Client: The target is a DUF2703 domain-containing protein from Chloroflexota, possibly just one domain of it. Its site is mostly loops, with a few helical residues.

The target sequence is: MEVTMVLTELGKKYHDDIRKLLRESLAEAGLPDQPVEETMIRNDEEALPTKCLGSPTIRIDGFDVEYMEREPDERSAGVRYFNTMAGWKPIPEKGMLVRALQRAKERDQGK

The starting binder is an antibody Fv: VH: EVQLQQSGPELEKPGASVKISCKASGYTFTNYMMNWVKQSNGKSLEWIGNINLLKDRISYNQKFKGRATLTVDKSSSTAYMQLKSLTSEDSAVYYCARGNLLRVVLDYWGQGTTLTVSS VL: DIQMTQSPASLSASVGETVTITCRASKNVDIILAWYQQKQGKSPQLLVYNADELAEGVPSRFSGSGSGTQFSLKINSLQPEDFGSYYCQHFGGDTSTFGGGTKLEIK

Co-folded model of the target and the binder:
């Protein structure tokens, strides 16, 4: 399982909350020791090679945690919003992360 | 190039219904929201509602709920807004606007459709 | 349920001047605020998103700022093509709210 996270300078006020949420989600999914490959970018020029959708971009085995294989084509270093039960938020729901991790965990165990 | 082409001007009587179309091109139609906005007197903008095409979710401004109906035809990349029980206060320009799911903004707008409701 | 109060309602300025338009939200909207420009007889166009990020192709004389409840759009070195109306907008939950607009007239 590969867990990657792209964070951006424009989203830095949310970084600590996002890191805490991802760590909690990993623990809840039974993966407390799973490494997270974190990348920090500064601007839109860096968003294309990192495939950044905005801050944060969290992918599990290459699939975005919100949109999976049907992610938008746009790339940006700005703040990204998630469509949560409480409305649009710059931080994803824990349930979204846990479901994505659990699906990937099941794929690895089923071979 | 992203384009939103709306249907032409409408002239209706009070109590009638109207259906305005918005044909999208130049992007993946089902990866965005489609929004509808009313502009009265060339000034105030009011959000009518939207369809989130990735999640198949429809949302309405409560002011328009029950009178406005939003639909899409995915095979033709066309959105529709129907407004029933028309009054003279519905005379306005109506825009479709693409909603960006990452930035939560209306990044591309149609040319507008003028609706005139008169007796 | 969120109200967007935009001021001023109208503004006259000369070419080359700097102007500022403000938008106040009735509740904390974080940075989920956009600015649109509408030129006479045209559709609105996106200028700024996430409170301070310029949309593609927008001249650098435009800038947005703010967070929470208070936001500004600044136009430096005003040009003749900048006249028209400006709107702020918040998209929250399943609803969206626009400010009342600012008509910018260039003398």
């Amino acid at each position: 399982m590969e867990v990657t996270m792209v964070l951006t300078e424009l989203g830095k006020k949310y970084h600590d909350d996002i890191r805490k949420l991802l760590r909690e989600s990993l623990a809840e999914a039974g993966l407390p020791d799973q490494p997270v490959e974190e990348t920090m970018i500064r601007n839109d020029e860096e968003a294309l090679p990192t495939k950044c959708l905005g801050s944060p971009t969290i992918r599990i085995d290459g699939f975005d945690v919100e949109y999976m294989e049907r992610e938008p084509d746009e790339r940006s270093a700005g703040v990204r919003y998630f469509n949560t039960m409480a409305g649009w938020k710059p931080i994803p729901e824990k349930g979204m992360l846990v479901r994505a991790l659990q699906r990937a965990k099941e794929r690895d165990q089923g071979k | 190039e992203v384009q939103l082409q709306q249907s032409g001007p409408e002239l209706e009587k009070p109590g009638a219904s109207v259906k305005i179309s918005c044909k999208a091109s130049g992007y993946t139609f089902t990866n965005y929201m489609m929004n509808w906005v009313k502009q009265s007197n060339g000034k105030s903008l009011e959000w009518i509602g939207n369809i989130n095409l990735l999640k198949d979710r429809i949302s309405y401004n409560q002011k328009f709920k029950g009178r406005a109906t939003l639909t899409v035809d995915k095979s033709s990349s066309t959105a529709y807004m129907q407004l029933k029980s028309l009054t003279s206060e519905d005379s306005a320009v109506y825009y479709c606007a693409r909603g960006n799911l990452l930035r939560v903004v209306l990044d591309y707008w149609g040319q507008g459709t003028t609706l005139t409701v008169s007796s | 349920d969120i109200q967007m109060t935009q001021s001023p309602a109208s503004l006259s300025a000369s070419v080359g001047e700097t102007v500022t338009i403000t938008c106040r939200a009735s509740k904390n909207v974080d940075i989920i605020l956009a600015w649109y420009q509408q030129k006479q007889g045209k559709s609105p166009q996106l200028l700024v998103y996430n409170a301070d990020e310029l949309a593609e192709g927008v001249p650098s004389r435009f800038s947005g700022s703010g967070s929470g409840t208070q936001f500004s759009l600044k136009i430096n070195s005003l040009q003749p093509e900048d006249f028209g109306s400006y709107y702020c907008q918040h998209f929250g939950g399943d609803t969206s709210t626009f400010g009342g607009g600012t008509k910018l007239e260039i003398k």

Consultant: Structures and outcomes here are computed rather than measured, with each edit's effect inferred from a predicted interface. H: and L: mark the binder's heavy and light chains, and unprefixed residues are the target's. Numbering runs sequentially along each chain.

Client: What does H:Thr30→Arg do in CDR-H1?

Consultant: The modelled interface stays about the same, so threonine remains. It has no consistent target contact, whereas arginine lies against Arg70. That brings positive charges together, which may cancel the benefit of the added packing.

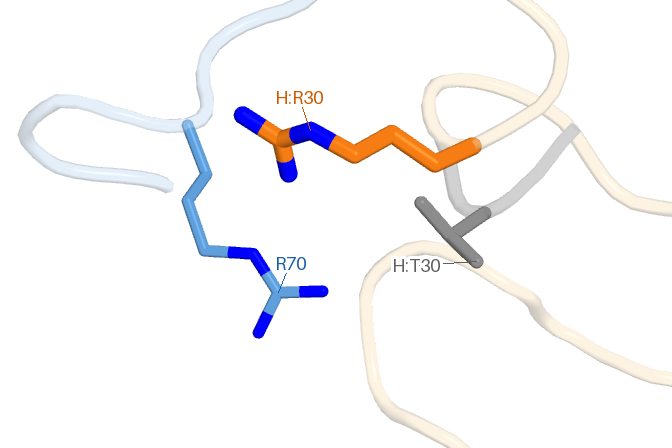
H:Thr30→Arg beside target Arg70, with the old side chain gray, the new one orange and target residues blue. In every panel, a dashed line is a polar contact in that particular model; the discussion ignores those that don't recur across predictions.

Client: And L:Ile32→Leu, in CDR-L1?

Consultant: The modelled interface improves, making this the best design so far. Isoleucine rests on Tyr81; leucine reaches both Tyr81 and Trp88, and its backbone hydrogen-bonds to Tyr81. Moving the branch away from the backbone probably fits these rings better. Elsewhere, H:Arg103 gains a salt bridge to Glu74.

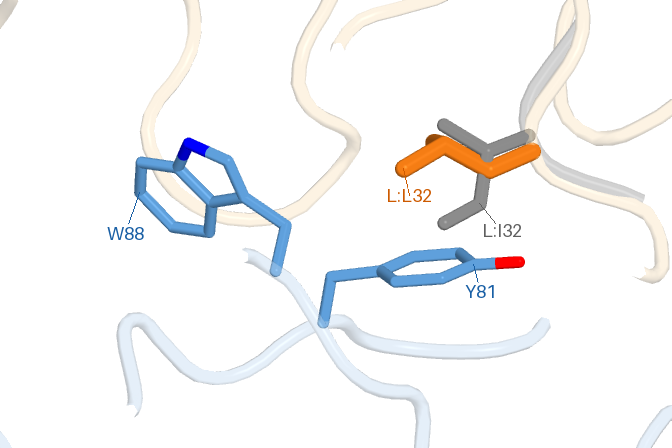
L:Ile32→Leu with target Tyr81 and Trp88.

Client: With that leucine kept, what about L:Ile31→Val next door?

Consultant: The modelled interface deteriorates, and isoleucine stays. It sits against Val79, while the shorter valine only grazes Tyr81. The salt bridges from L:Asp30 to Lys13 and H:Lys55 to Glu66 also go, as does the packing of H:Met33 against Trp88. Isoleucine's extra reach may help seat the binder.

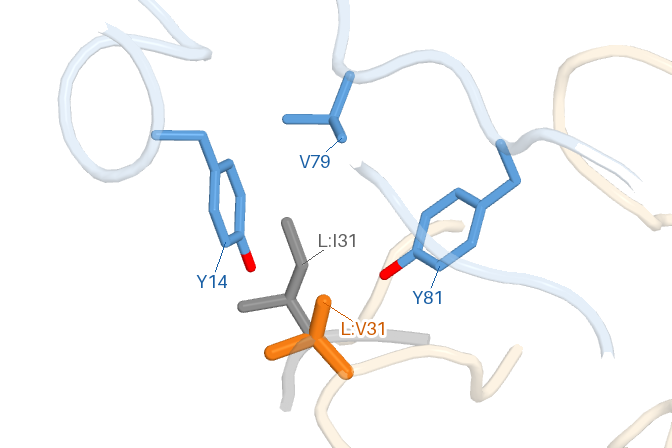
L:Ile31→Val with target Tyr14, Val79 and Tyr81.

Client: How does H:Leu101→Asp fare in CDR-H3?

Consultant: This edit makes the modelled interface deteriorate and is dropped. Both side chains contact Trp88, but a carboxylate is probably a poor partner for that largely nonpolar ring. The backbones of H:Leu102 and L:Leu32 also lose their hydrogen bonds to Tyr81.

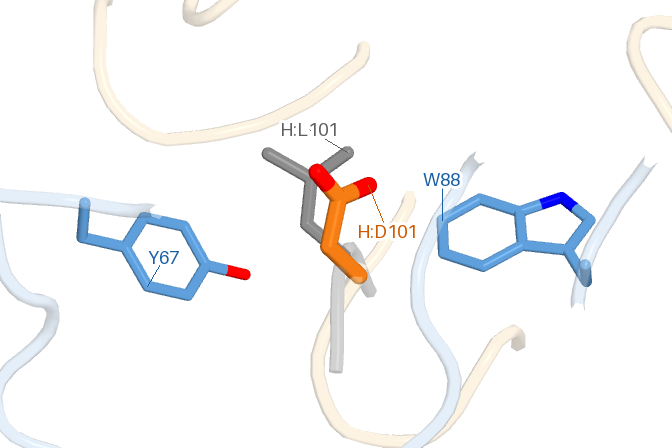
H:Leu101→Asp with target Tyr67 and Trp88.

Client: What comes of H:Asn31→Trp in CDR-H1?

Consultant: There is little change in the modelled interface, so asparagine stays. It only brushes Arg70, while tryptophan lies against Pro72 and Asp73. Covering more of this loop brings no evident advantage, and the contacts do not say why.

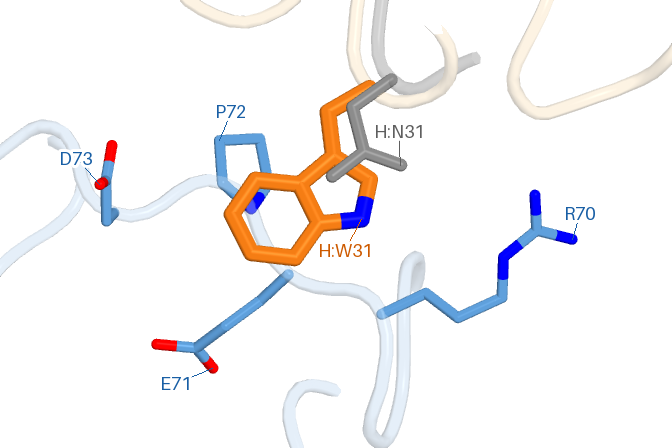
H:Asn31→Trp with target Arg70, Glu71, Pro72 and Asp73.

Client: What about H:Lys55→Thr, in CDR-H2?

Consultant: The modelled interface holds roughly level, and the edit is not kept. Lysine's salt bridge to Glu66 gives way to a faint contact with Tyr67, and other contacts go too, including the bridge from H:Arg98 to Glu74. These charge pairs apparently contribute little overall, perhaps because water competes for them.

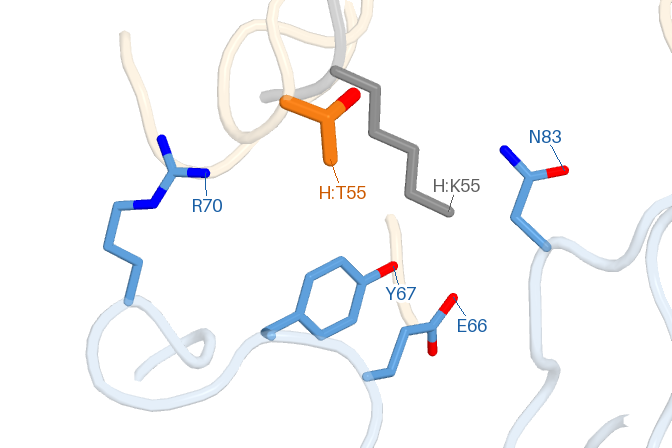
H:Lys55→Thr with target Glu66, Tyr67, Arg70 and Asn83.

Client: And H:Lys55→Tyr at the same position?

Consultant: Here the modelled interface improves, and this becomes the best design so far. Tyrosine replaces the salt bridge with both a hydrogen bond and packing against Glu66, a combination that plausibly suits it better than charge alone. Nearby, H:Asn31 gains contact with Tyr67 and a hydrogen bond to the Arg70 backbone, although H:Arg103 loses its bridge to Glu74.

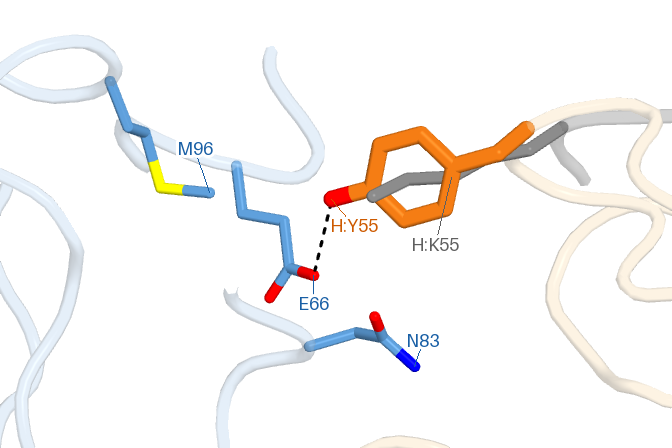
H:Lys55→Tyr with target Glu66, Asn83 and Met96.

Client: Carrying that tyrosine forward, what does L:Leu32→Ser do?

Consultant: The modelled interface deteriorates, so leucine is retained. Serine still touches Tyr81 but no longer reaches Trp88. Together with the isoleucine comparison, this suggests that the position needs a nonpolar side chain shaped to span both rings.

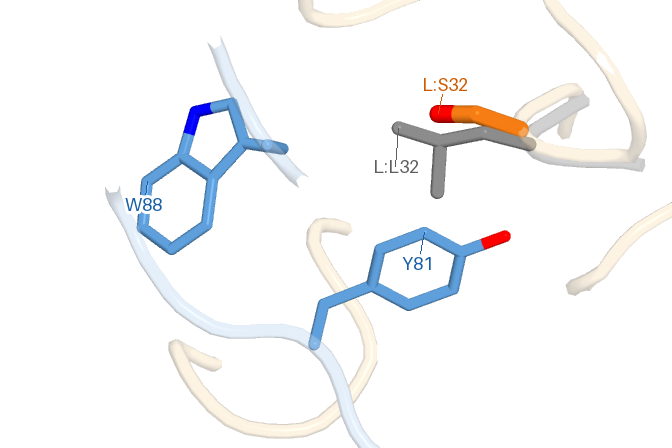
L:Leu32→Ser with target Tyr81 and Trp88.

Client: What happens with H:Leu54→Phe in CDR-H2 together with L:Glu53→Pro in CDR-L2?

Consultant: With this pair the modelled interface improves, and both enter the best design so far. Phenylalanine keeps leucine's contacts with Glu66 and Tyr67 and adds Arg70, whose charged group can sit favorably against a ring. Proline settles against Leu10, where glutamate only skims Leu10, Gly78 and Val79. L:Ile31 and L:Asn50 also reach Leu10, and L:Tyr49 hydrogen-bonds to Ser76, while H:Leu101 eases off Trp88. Either edit, or both, could account for the gain.

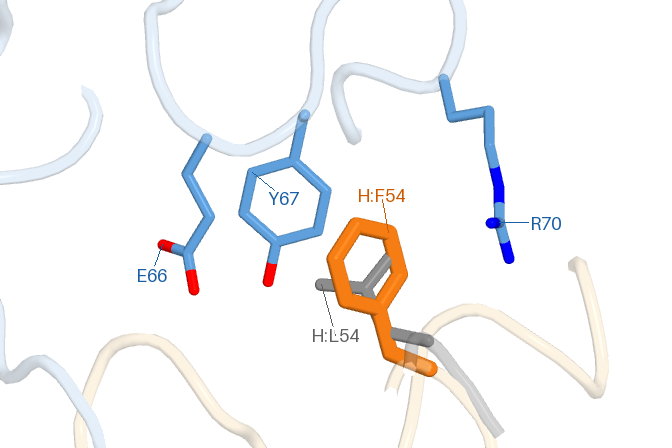
H:Leu54→Phe with target Glu66, Tyr67 and Arg70.

Client: How does H:Asn31→Tyr do on that background?

Consultant: It leaves the modelled interface much as it is and is not adopted. Asparagine by now hydrogen-bonds to Arg70, including its backbone; tyrosine instead packs against Arg70 and Glu71. H:Thr30 loses a hydrogen bond to Arg70 while H:Tyr32 gains one to Glu74, so the exchange looks roughly even.

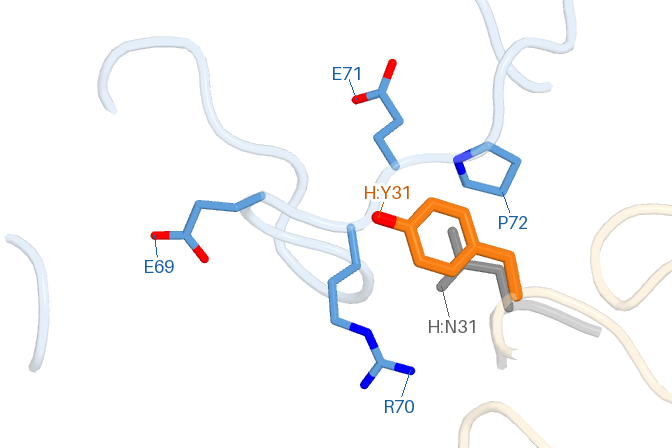
H:Asn31→Tyr with target Glu69, Arg70, Glu71 and Pro72.

Client: What is the effect of H:Phe54→Gly?

Consultant: The modelled interface deteriorates sharply, and phenylalanine stays. Its ring covers Glu66, Tyr67 and Arg70, whereas glycine scarcely reaches Arg70. Lost packing is the likely cause, perhaps with a looser loop. This argues for a substantial side chain here, though it does not isolate phenylalanine's advantage over leucine.

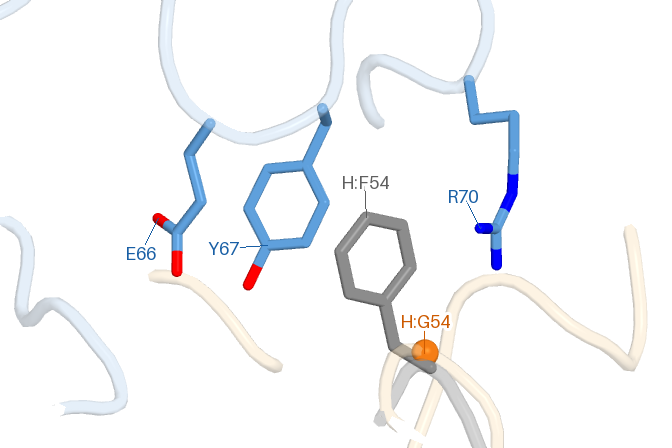
H:Phe54→Gly with target Glu66, Tyr67 and Arg70.

Client: And L:Gly93→Ser, in CDR-L3?

Consultant: The modelled interface is essentially unchanged, so glycine remains. It makes only glancing contact with Asn83, Gly87 and Trp88, and serine is similarly marginal beside Ala86 and Gly87. There seems to be room for a small side chain but little for it to grip.

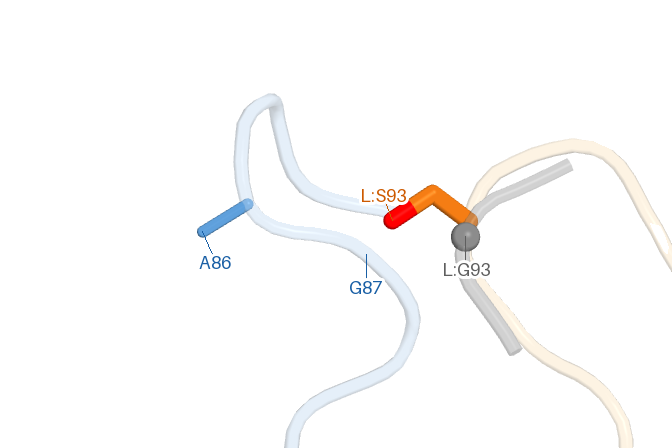
L:Gly93→Ser with target Ala86 and Gly87.

Client: What about H:Asn100→His with H:Leu101→Phe, both in CDR-H3?

Consultant: A large deterioration of the modelled interface follows, and neither is kept. Histidine lies against Glu74 without asparagine's hydrogen bond to it. Phenylalanine presses on Glu66, Tyr67 and Trp88, where leucine lightly touches Tyr67, Tyr81 and Trp88. The lost bond or crowding by the larger rings could be responsible, but the pair does not separate them.

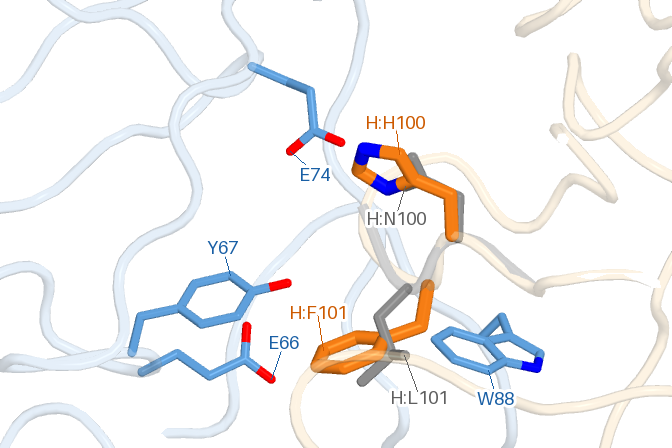
H:Asn100→His and H:Leu101→Phe with target Glu66, Tyr67, Glu74 and Trp88.

Client: How about L:Asp30→Asn in CDR-L1 with L:Phe91→Tyr in CDR-L3?

Consultant: The modelled interface deteriorates, so both are set aside. Aspartate forms a salt bridge with Lys13 and both hydrogen-bonds to and packs against Tyr14; neutral asparagine hardly engages either helical residue. Tyrosine sits more firmly against Trp88 than phenylalanine does. Losing the charge pair is a plausible cost, but either edit could be responsible.

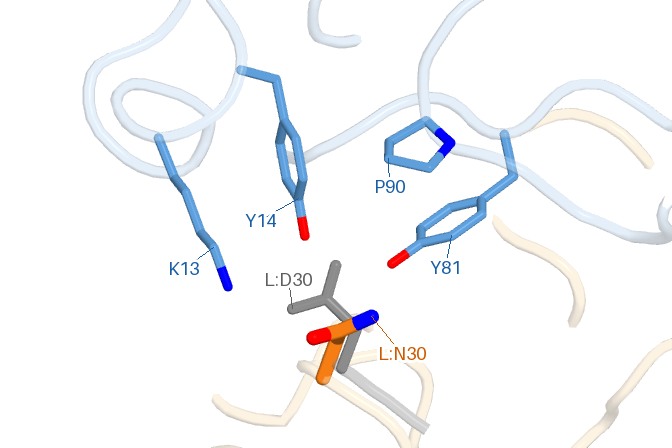
L:Asp30→Asn with target Lys13, Tyr14, Tyr81 and Pro90.

Client: What does H:Leu101→Tyr do?

Consultant: It causes the modelled interface to deteriorate, and leucine stays. In place of leucine's light touches, tyrosine hydrogen-bonds to Glu66 and packs against Glu66, Tyr67, Asn83 and Trp88. Those gains do not explain the result. Neighboring H:Leu102 loses contact with Glu74, as it does in the design containing H:Phe101, so a ring here may disturb the loop's seating.

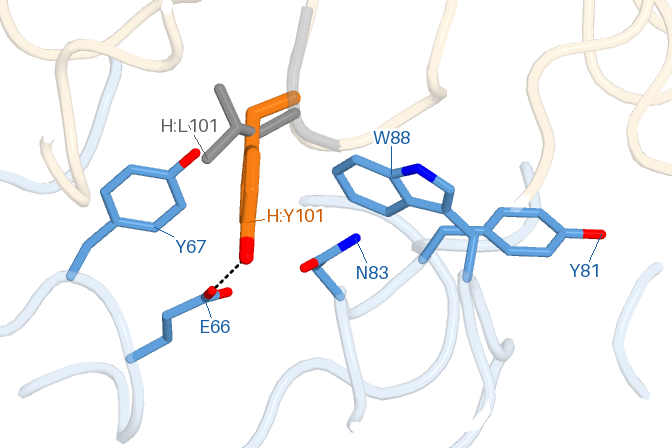
H:Leu101→Tyr with target Glu66, Tyr67, Tyr81, Asn83 and Trp88.

Client: And H:Leu102→Phe in CDR-H3, combined with L:Pro53→Asp?

Consultant: The modelled interface deteriorates greatly, and neither edit carries forward. H:Leu102 nestles among the target's Leu53, Tyr67, Glu74 and Arg80, with a backbone-to-backbone hydrogen bond to Tyr81. Phenylalanine shifts toward Pro72, Arg75 and Ser76, giving up that bond along with Tyr67 and Arg80. On the light chain, aspartate loses proline's contact with Leu10. Both patches change, so the cost cannot be assigned to one.

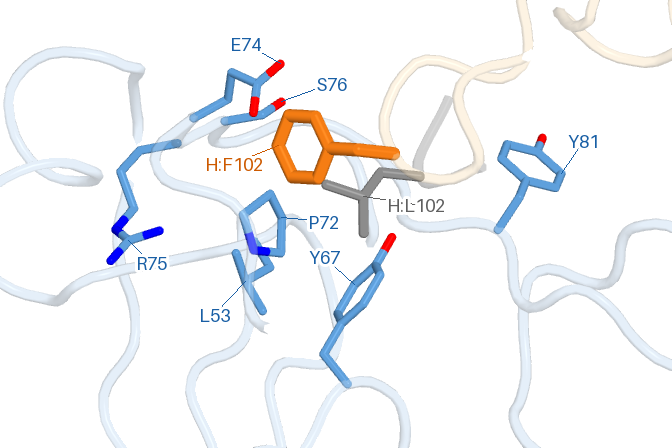
H:Leu102→Phe with target Leu53, Tyr67, Pro72, Glu74, Arg75, Ser76 and Tyr81.

Client: What about L:Phe91→Tyr by itself?

Consultant: Alone, too, it makes the modelled interface deteriorate, so phenylalanine remains. Both rings merely graze Trp88, and the contacts offer no clear reason. Since this edit is unfavorable without L:Asp30→Asn, the earlier pair does not establish that aspartate's charge is needed.

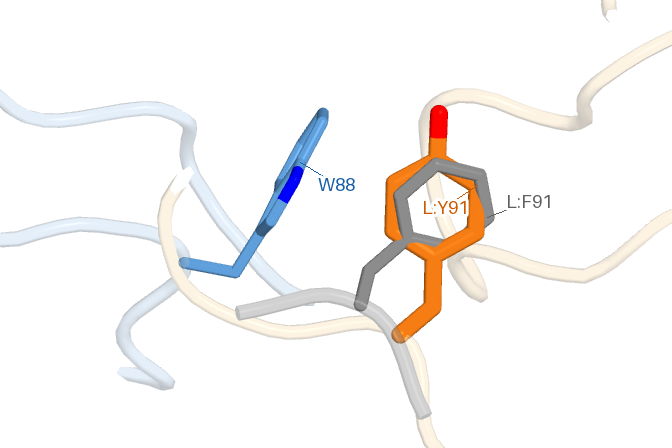
L:Phe91→Tyr with target Trp88.

Client: What comes of H:Tyr55→Leu together with L:Ile31→Thr?

Consultant: The modelled interface deteriorates, leaving the best design so far as it is. Leucine gives up tyrosine's hydrogen bond and packing with Glu66 and only brushes Asn83. Threonine trades isoleucine's nonpolar contacts with Leu10 and Val79 for hydrogen bonding to Tyr81. Either loss would fit the earlier single edits at these positions, but their shares are unknown.

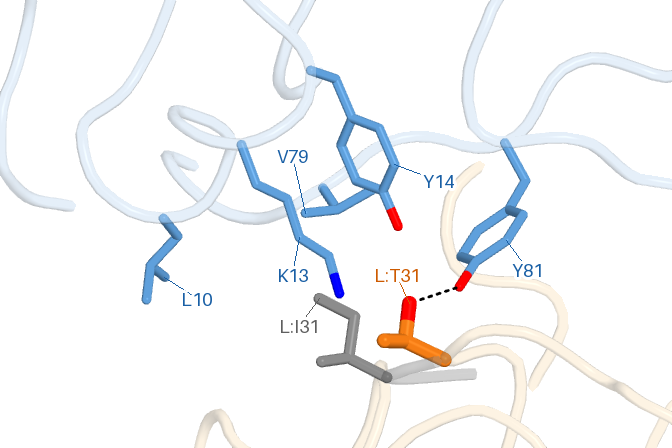
L:Ile31→Thr with target Leu10, Lys13, Tyr14, Val79 and Tyr81.

Client: Which design is best overall?

Consultant: The one carrying L:Ile32→Leu, H:Lys55→Tyr, H:Leu54→Phe and L:Glu53→Pro. Its modelled interface improves greatly on the start and is predicted with confidence, though whether it really binds is unknown.

Its sequence is: VH: EVQLQQSGPELEKPGASVKISCKASGYTFTNYMMNWVKQSNGKSLEWIGNINLFYDRISYNQKFKGRATLTVDKSSSTAYMQLKSLTSEDSAVYYCARGNLLRVVLDYWGQGTTLTVSS VL: DIQMTQSPASLSASVGETVTITCRASKNVDILLAWYQQKQGKSPQLLVYNADPLAEGVPSRFSGSGSGTQFSLKINSLQPEDFGSYYCQHFGGDTSTFGGGTKLEIK

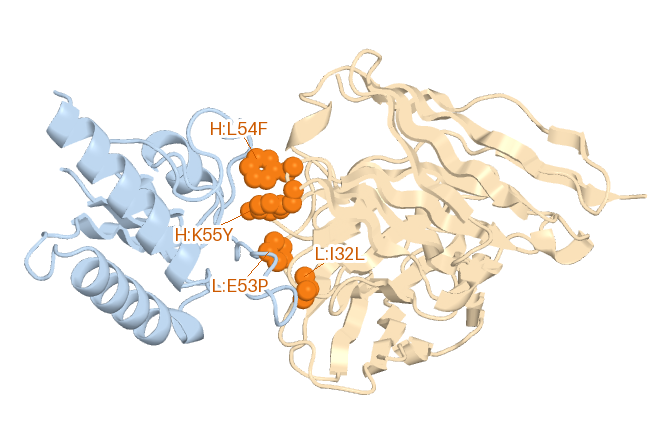
The whole final complex, with the target pale blue, the binder pale orange and side chains that differ from the start as orange spheres.

Client: So what does this target want from a binder?

Consultant: The predictions favor well-fitted packing across several patches. Around Glu66, Tyr67 and Arg70, they favor a large nonpolar side chain such as H:Phe54, beside H:Tyr55, which both packs and hydrogen-bonds. Tyr81 and Trp88 suit L:Leu32, which spans them, while Leu10 and Val79 suit L:Ile31, with L:Pro53 also covering Leu10.

In CDR-H3, they favor leucine at H:101 over aspartate or tyrosine. The preferred design also keeps H:Leu102 bonded to the Tyr81 backbone, H:Asn100 bonded to Glu74 and L:Asp30 paired with Lys13, although the evidence for those comes only from paired edits.

The predictions argue against shrinking H:Phe54, L:Ile31 or L:Leu32, adding a hydroxyl to L:Phe91, or filling the CDR-H3 tip with aromatic rings. The substitutions at H:Thr30, H:Asn31 and L:Gly93 make little difference. Added contacts alone do not ensure a better modelled interface, so the favored side chain is one that fits its patch and lets the neighboring loops sit well.